The target is the tail assembly chaperone of Microbacterium sp. ZXX196.

Target sequence: MAETAKKRPQDHKPKAPEKVEITIGDRTVPGKKVVVDGIEVRVPDEALDDFELLDDIRGFQDAQDASRLPSLVRRLVGAEWKTVMDGLRDKETGRVGVERASTFVMDLFEALAPNS

Starting nanobody, numbered sequentially along the chain: QVQLVESGGGVVQAGGSLRLSCAASGSIGGLNKMAWYRQAPGNVRRLVAAIYSIGGGTNYEDSVRGRFTISRDNAENTVSLQMNSLKPEDTAIYYCNVKEFGLNLRELYDSWGQGTQVTVSS

All structures and binding effects described here were predicted by computation, and none was measured.

The first mutant, S53R+L105F, was a predicted loss for binding. In the starting binder, S53 in CDR2 only grazed target Q64 and M106, while L105 in CDR3 lay against the hydrophobic target residues L53, I57 and F109. The mutant could not be placed reliably on the target, so its contacts were unknown and neither change could be singled out. The starting design remained the running best.

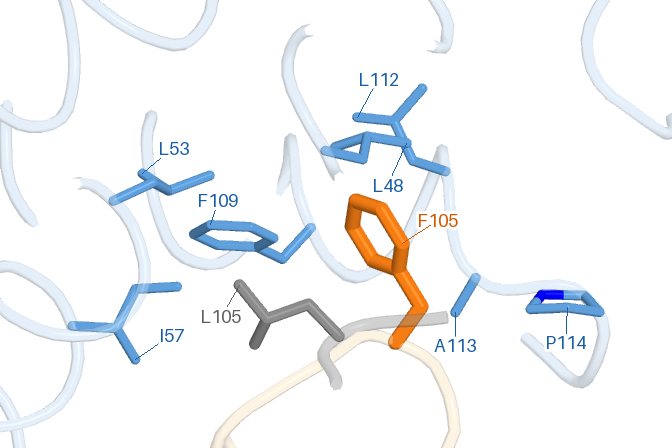
The L105F change near target L53, I57 and F109, with the old side chain in gray, the new one in orange and target residues in blue. Only one of the repeated predictions is pictured each time, with dashes for its possible hydrogen bonds; only those that persist from model to model count as bonds in the text.

N59K was worth a look, because it improved predicted binding. The CDR2 asparagine had made no lasting contact, whereas the longer, positively charged lysine formed a salt bridge with target D107. This apparently outweighed the loss of the bridge from binder K99 to target E110 and of the packing of binder W112 against target H12. The mutant became the running best.

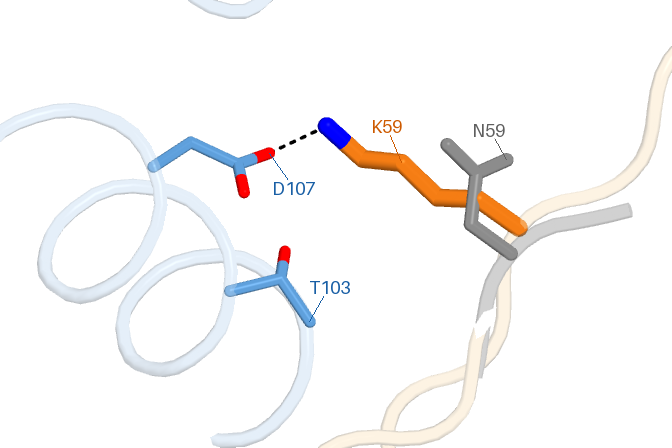
The N59K change beside target T103 and D107.

With S53F, the modelled affinity of the binder for the target fell. The small CDR2 serine had brushed target Q64 and M106, and the phenylalanine rested against Q64. A bulky nonpolar ring may have been a poor partner for that polar amide, despite the closer contact. Serine was kept.

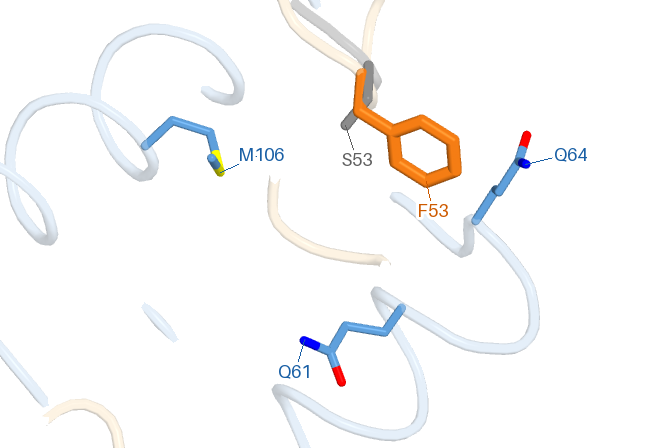
The S53F change with target Q61, Q64 and M106.

With K33R, the binder was predicted to rank below the running best. K33 in CDR1 had formed salt bridges with target D107 and E110, but arginine held only E110. Binder K99 regained its bridge to E110 and binder Y95 met target P9, without making up the difference. Since the charge was conserved, the shape of lysine probably mattered in reaching D107, and it was retained.

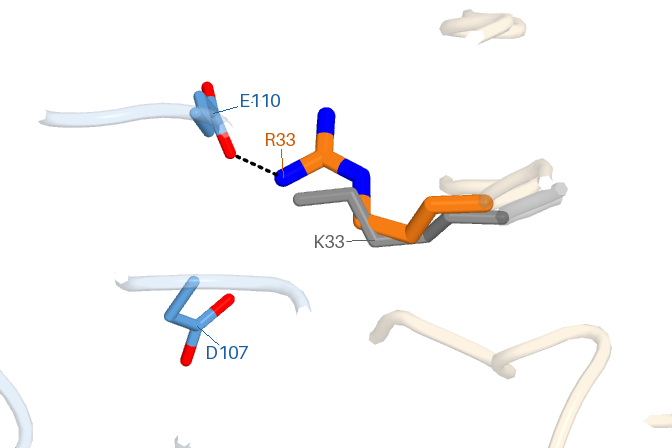
The K33R change next to target D107 and E110.

In the presence of G57K, computed binding appeared diminished. The CDR2 glycine had lain at the fringe of target E99 and T103, and the lysine leaned on T103 without pairing with the acidic E99. The contacts did not explain the decline, although the loop may have needed the backbone freedom of glycine. The change was dropped.

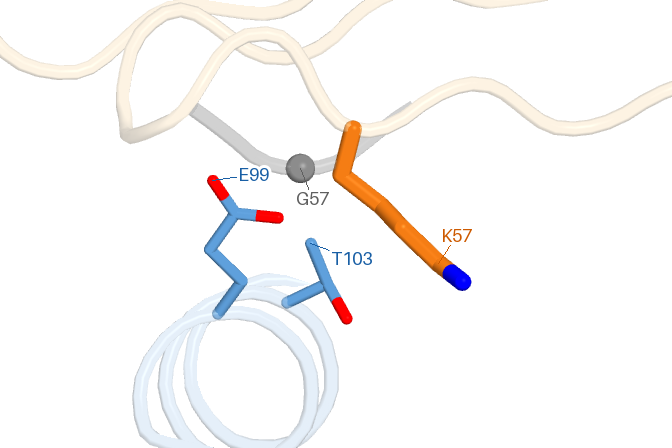
The G57K change near target E99 and T103.

K33Y seemed to diminish predicted affinity severely. It removed the CDR1 charge that had paired with target D107 and E110, and no dependable model of the complex emerged. Taken with the milder loss from arginine, this suggested that the acidic patch called for a positive side chain here, preferably lysine. K33 stayed.

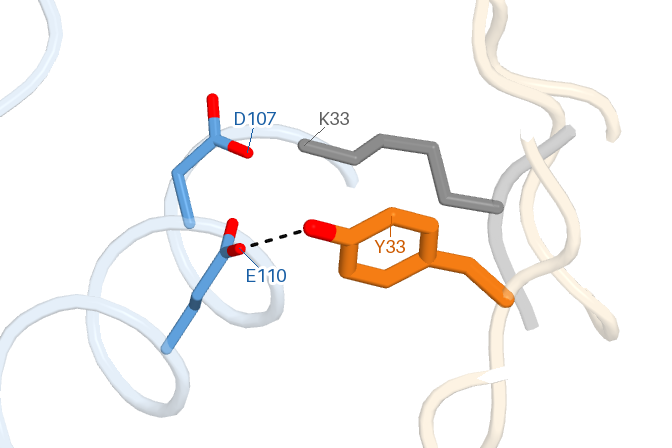
The K33Y change beside target D107 and E110.

Y52Q amounted to a loss for modelled binding. Y52 in CDR2 had lain across target T103, M106 and D107 and made a hydrogen bond to D107. Glutamine kept T103 and M106 but lost D107, while binder L105 picked up target L53. Although glutamine can donate hydrogen bonds, it probably lacked the reach and broad face of tyrosine, and it was not adopted.

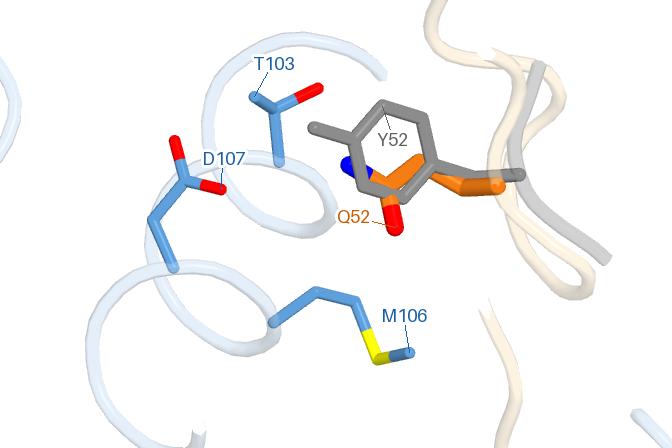
The Y52Q change with target T103, M106 and D107.

L31Y was instructive, because it hardly moved predicted binding. The CDR1 leucine had nestled against target F60, Q61, M106 and F109. In a shifted pose, tyrosine exchanged F109 for S102 and formed hydrogen bonds to the backbone of target S102 and M106, while its own backbone bonded to Q61. Binder L108 also left target A113. The polar gains may simply have balanced the lost hydrophobic packing, and leucine was kept.

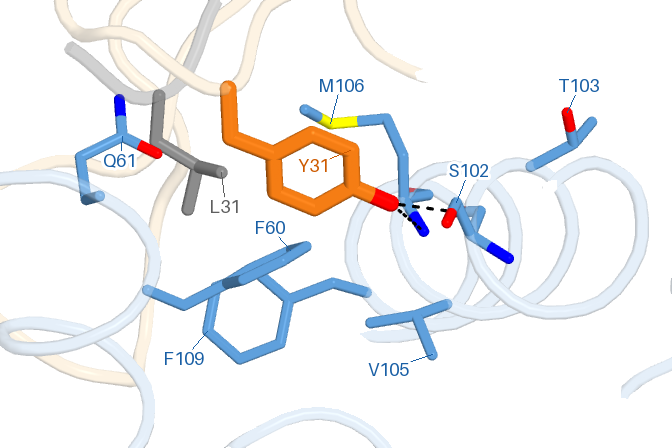
The L31Y change among target F60, Q61, S102, M106 and F109.

With K59N+L108I, the expected affinity fell. In CDR3, I108 kept the leucine's contact with target A113 and added packing against E110 and a backbone hydrogen bond to S116. However, the return to asparagine at binder position 59 removed its salt bridge to target D107, and binder K33 lost its bridge there too. Given the earlier benefit of N59K, the reversal was the likelier cause, though L108I was not tested separately on the running best. Neither change was kept.

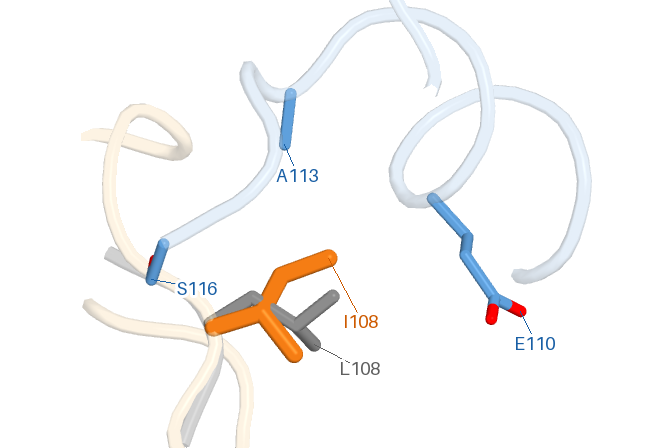
The L108I change near target E110, A113 and S116.

With L103F, the binder ranked alongside the running best in the predictions. The CDR3 leucine had only skimmed target L54, I57 and Q61, and phenylalanine was similarly loose beside target L54 and R58. Extra hydrophobic surface presumably offered little where it was not buried, and the running best was unchanged.

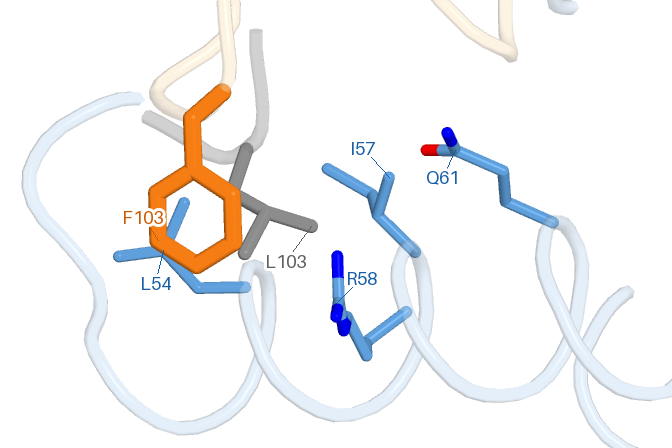
The L103F change with target L54, I57, R58 and Q61.

In the presence of I54L+G55L, modelled binding appeared enhanced. In CDR2, I54 had touched target F60 and Q64, and G55 had scarcely reached E99 and S102. The binder's new L54 packed against target F60, S102 and M106 and made a backbone hydrogen bond to S102, while L55 covered target F60, V98 and S102. Binder K99 also recovered its salt bridge to target E110. Fuller burial of this largely nonpolar surface was a plausible cause, but the credit could not be divided. Both changes entered the running best.

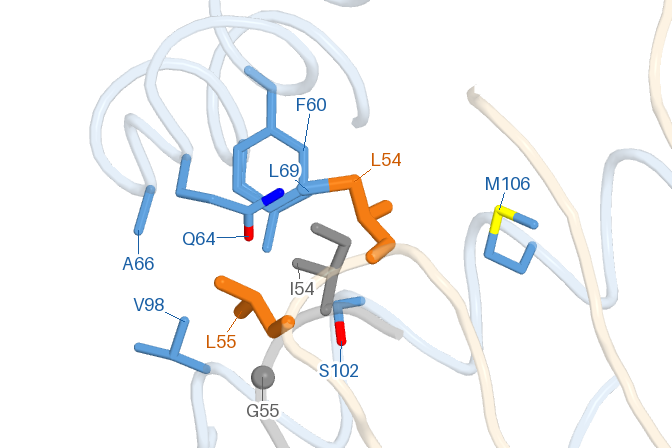
The I54L+G55L changes among target F60, Q64, V98, S102 and M106.

L108Y+D110L seemed to diminish computed affinity. In CDR3, tyrosine retained the contact of L108 with target A113 and extended to target E110. Binder D110 had been just within reach of target S116, and its leucine replacement found no stable partner. An exposed hydrophobic side chain may have been costly, but the contacts gave no clear explanation. The pair was discarded.

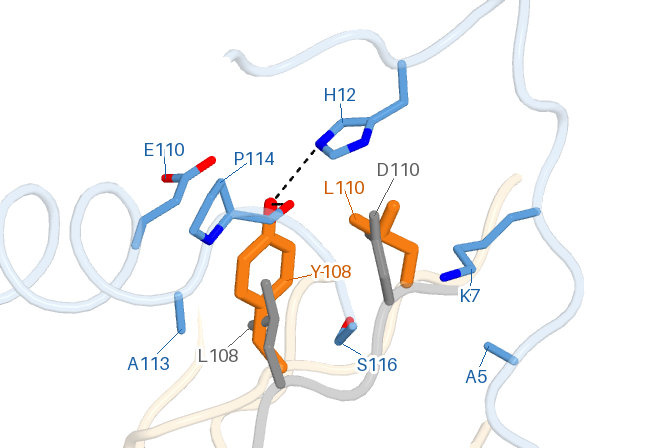
The L108Y+D110L changes near target E110, A113 and S116.

Y52R was a heavy loss for predicted binding. The CDR2 tyrosine had covered target T103 and M106 and bonded to D107, whereas the arginine mutant had no trustworthy placement. A nearby acid was evidently not enough to make a positive charge welcome. As with glutamine, the result pointed to a need for the ring, its hydroxyl or both, and Y52 remained.

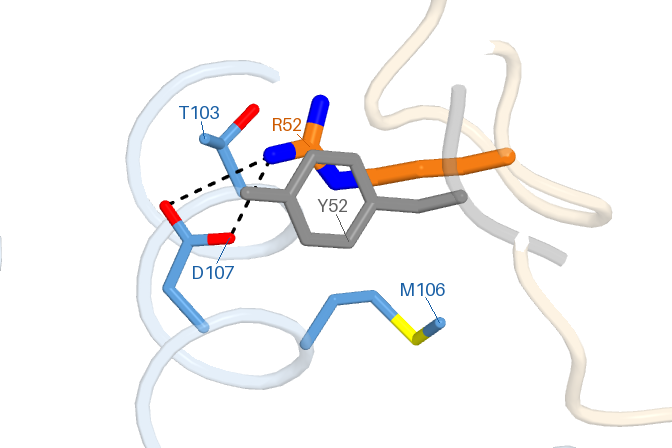
The Y52R change beside target T103, M106 and D107.

L31A+N104P deserved attention, because it impaired modelled binding. L31 in CDR1 had contacted target I57, Q61, M106 and F109, but alanine reached only F60 and Q61, bonding to the latter backbone to backbone. In CDR3, a faint contact of N104 with target L48 gave way to proline packing against F109.

The binder also moved. Its S53 and L54 gained target Q64 and its L55 gained E99, but its L54, L55 and L105 lost target M106, S102 and F109, respectively. Thinner hydrophobic packing may have been responsible, arising from the small alanine, the rigid proline or both. Neither was carried forward.

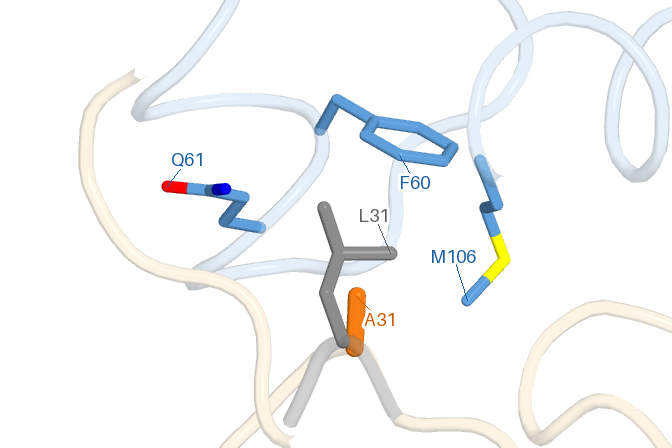
The L31A change near target F60, Q61 and M106, with the old binder laid onto the new pose.

With D110N, the predicted affinity stayed about where it was. The CDR3 aspartate had made only glancing contact with target S116, and asparagine made none that persisted. The negative charge therefore seemed to matter little to the interface, and the running best stood.

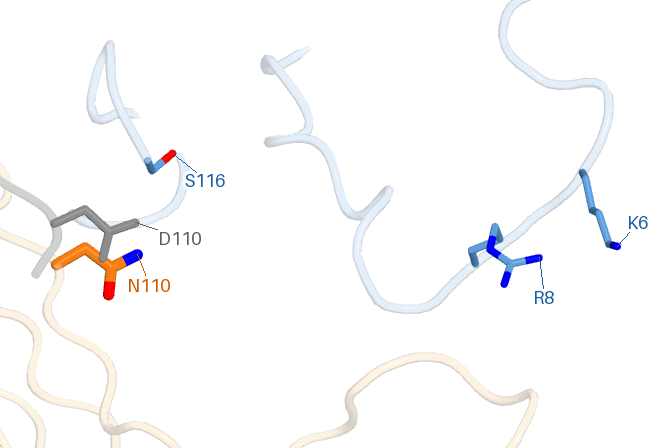
The D110N change with target K6, R8 and S116.

With L54F, the binder was predicted to rank above the running best. The CDR2 leucine had lain against target F60, S102 and M106. Phenylalanine kept F60 and S102 and reached Q64 and A66, giving up M106 and the backbone hydrogen bond to S102.

As the pose adjusted, binder L31 moved from target M106 and F109 to F60, binder L55 exchanged target S102 for E99, and the backbone of binder F101 bonded to target Q61. The broad ring probably fitted the surface around F60 better than the aliphatic side chain had, though the new pose may also have contributed. This mutant became the running best.

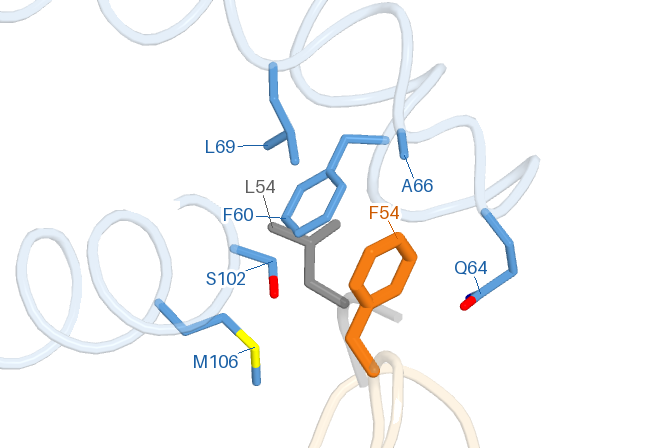
The L54F change among target F60, Q64, A66, S102 and M106.

In the presence of Y52F+L55G, computed binding appeared greatly diminished. In CDR2, F52 still met target T103 and M106 but, lacking the hydroxyl, lost D107. Glycine gave up the packing of L55 against target V98 and E99. The binder shifted, so that its F54 left target S102 and its F101 and G102 lost their backbone hydrogen bonds to target Q61. New contacts of binder L31 with target M106 and F109, and of binder K59 with target T103, did not compensate. Either change could have driven the decline, and both were rejected.

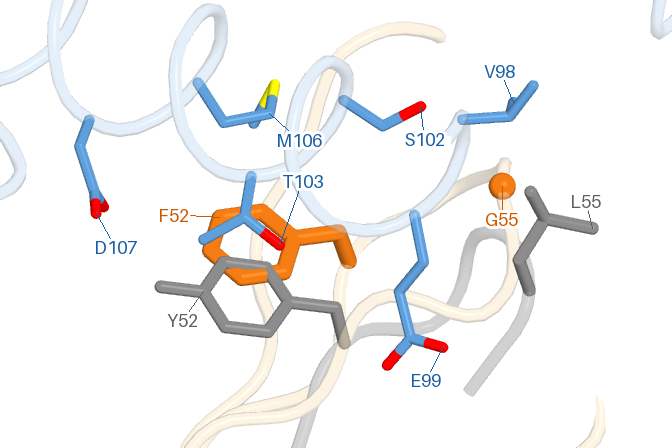
The Y52F+L55G changes near target V98, E99, T103, M106 and D107.

L103S seemed to leave predicted affinity intact. The CDR3 leucine had hovered near target R58 and Q61, and serine only brushed Q61. Since neither a large aromatic nor a small polar residue made much difference, this side chain probably lay at the margin of the interface. Leucine was retained.

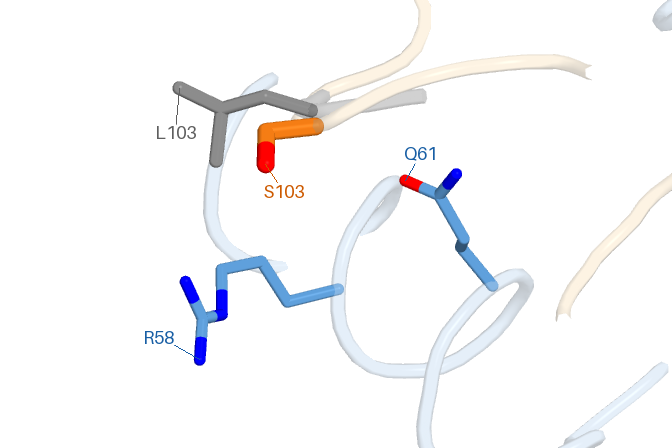
The L103S change beside target R58 and Q61.

The best design overall carried I54F+G55L+N59K relative to the starting nanobody. It was predicted to bind far better than the start, and its interface was modelled with confidence.

Final sequence: QVQLVESGGGVVQAGGSLRLSCAASGSIGGLNKMAWYRQAPGNVRRLVAAIYSFLGGTKYEDSVRGRFTISRDNAENTVSLQMNSLKPEDTAIYYCNVKEFGLNLRELYDSWGQGTQVTVSS

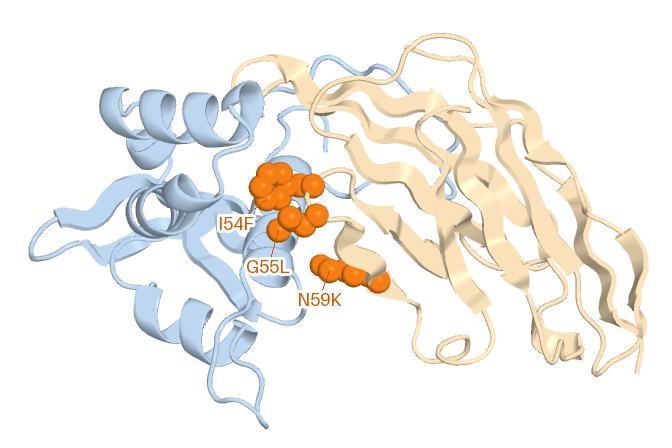
The whole final complex, with the target in pale blue, the binder in pale orange and the side chains that differ from the start as orange spheres.

The predictions favored a binder that met the target's acidic patch with lysines and its neighboring nonpolar surface with substantial hydrophobic side chains. At the acidic patch, binder K33 paired with target D107 and E110, K59 with D107, and K99 with E110, although that last bridge did not consistently track the outcome. Tyrosine was preferred at binder position 52, where it combined packing against target T103 and M106 with a hydrogen bond to D107.

On the nonpolar surface, the models favored phenylalanine at binder position 54, against target F60 and A66, together with leucine at 55, against target V98. Binder position 31 accepted leucine or tyrosine. CDR3 completed the interface, with F101 against target M106, L105 against target I57, F60 and F109, and backbone hydrogen bonds to target Q61. Binder positions 103 and 110 tolerated the single changes tried but gained nothing from them.

The predictions argued against replacing binder K33 or Y52, even with arginine, and against phenylalanine at binder position 53 or lysine at 57. They also disfavored the mutants that cut back the side chains at 31 or 55, although each of those carried a second change.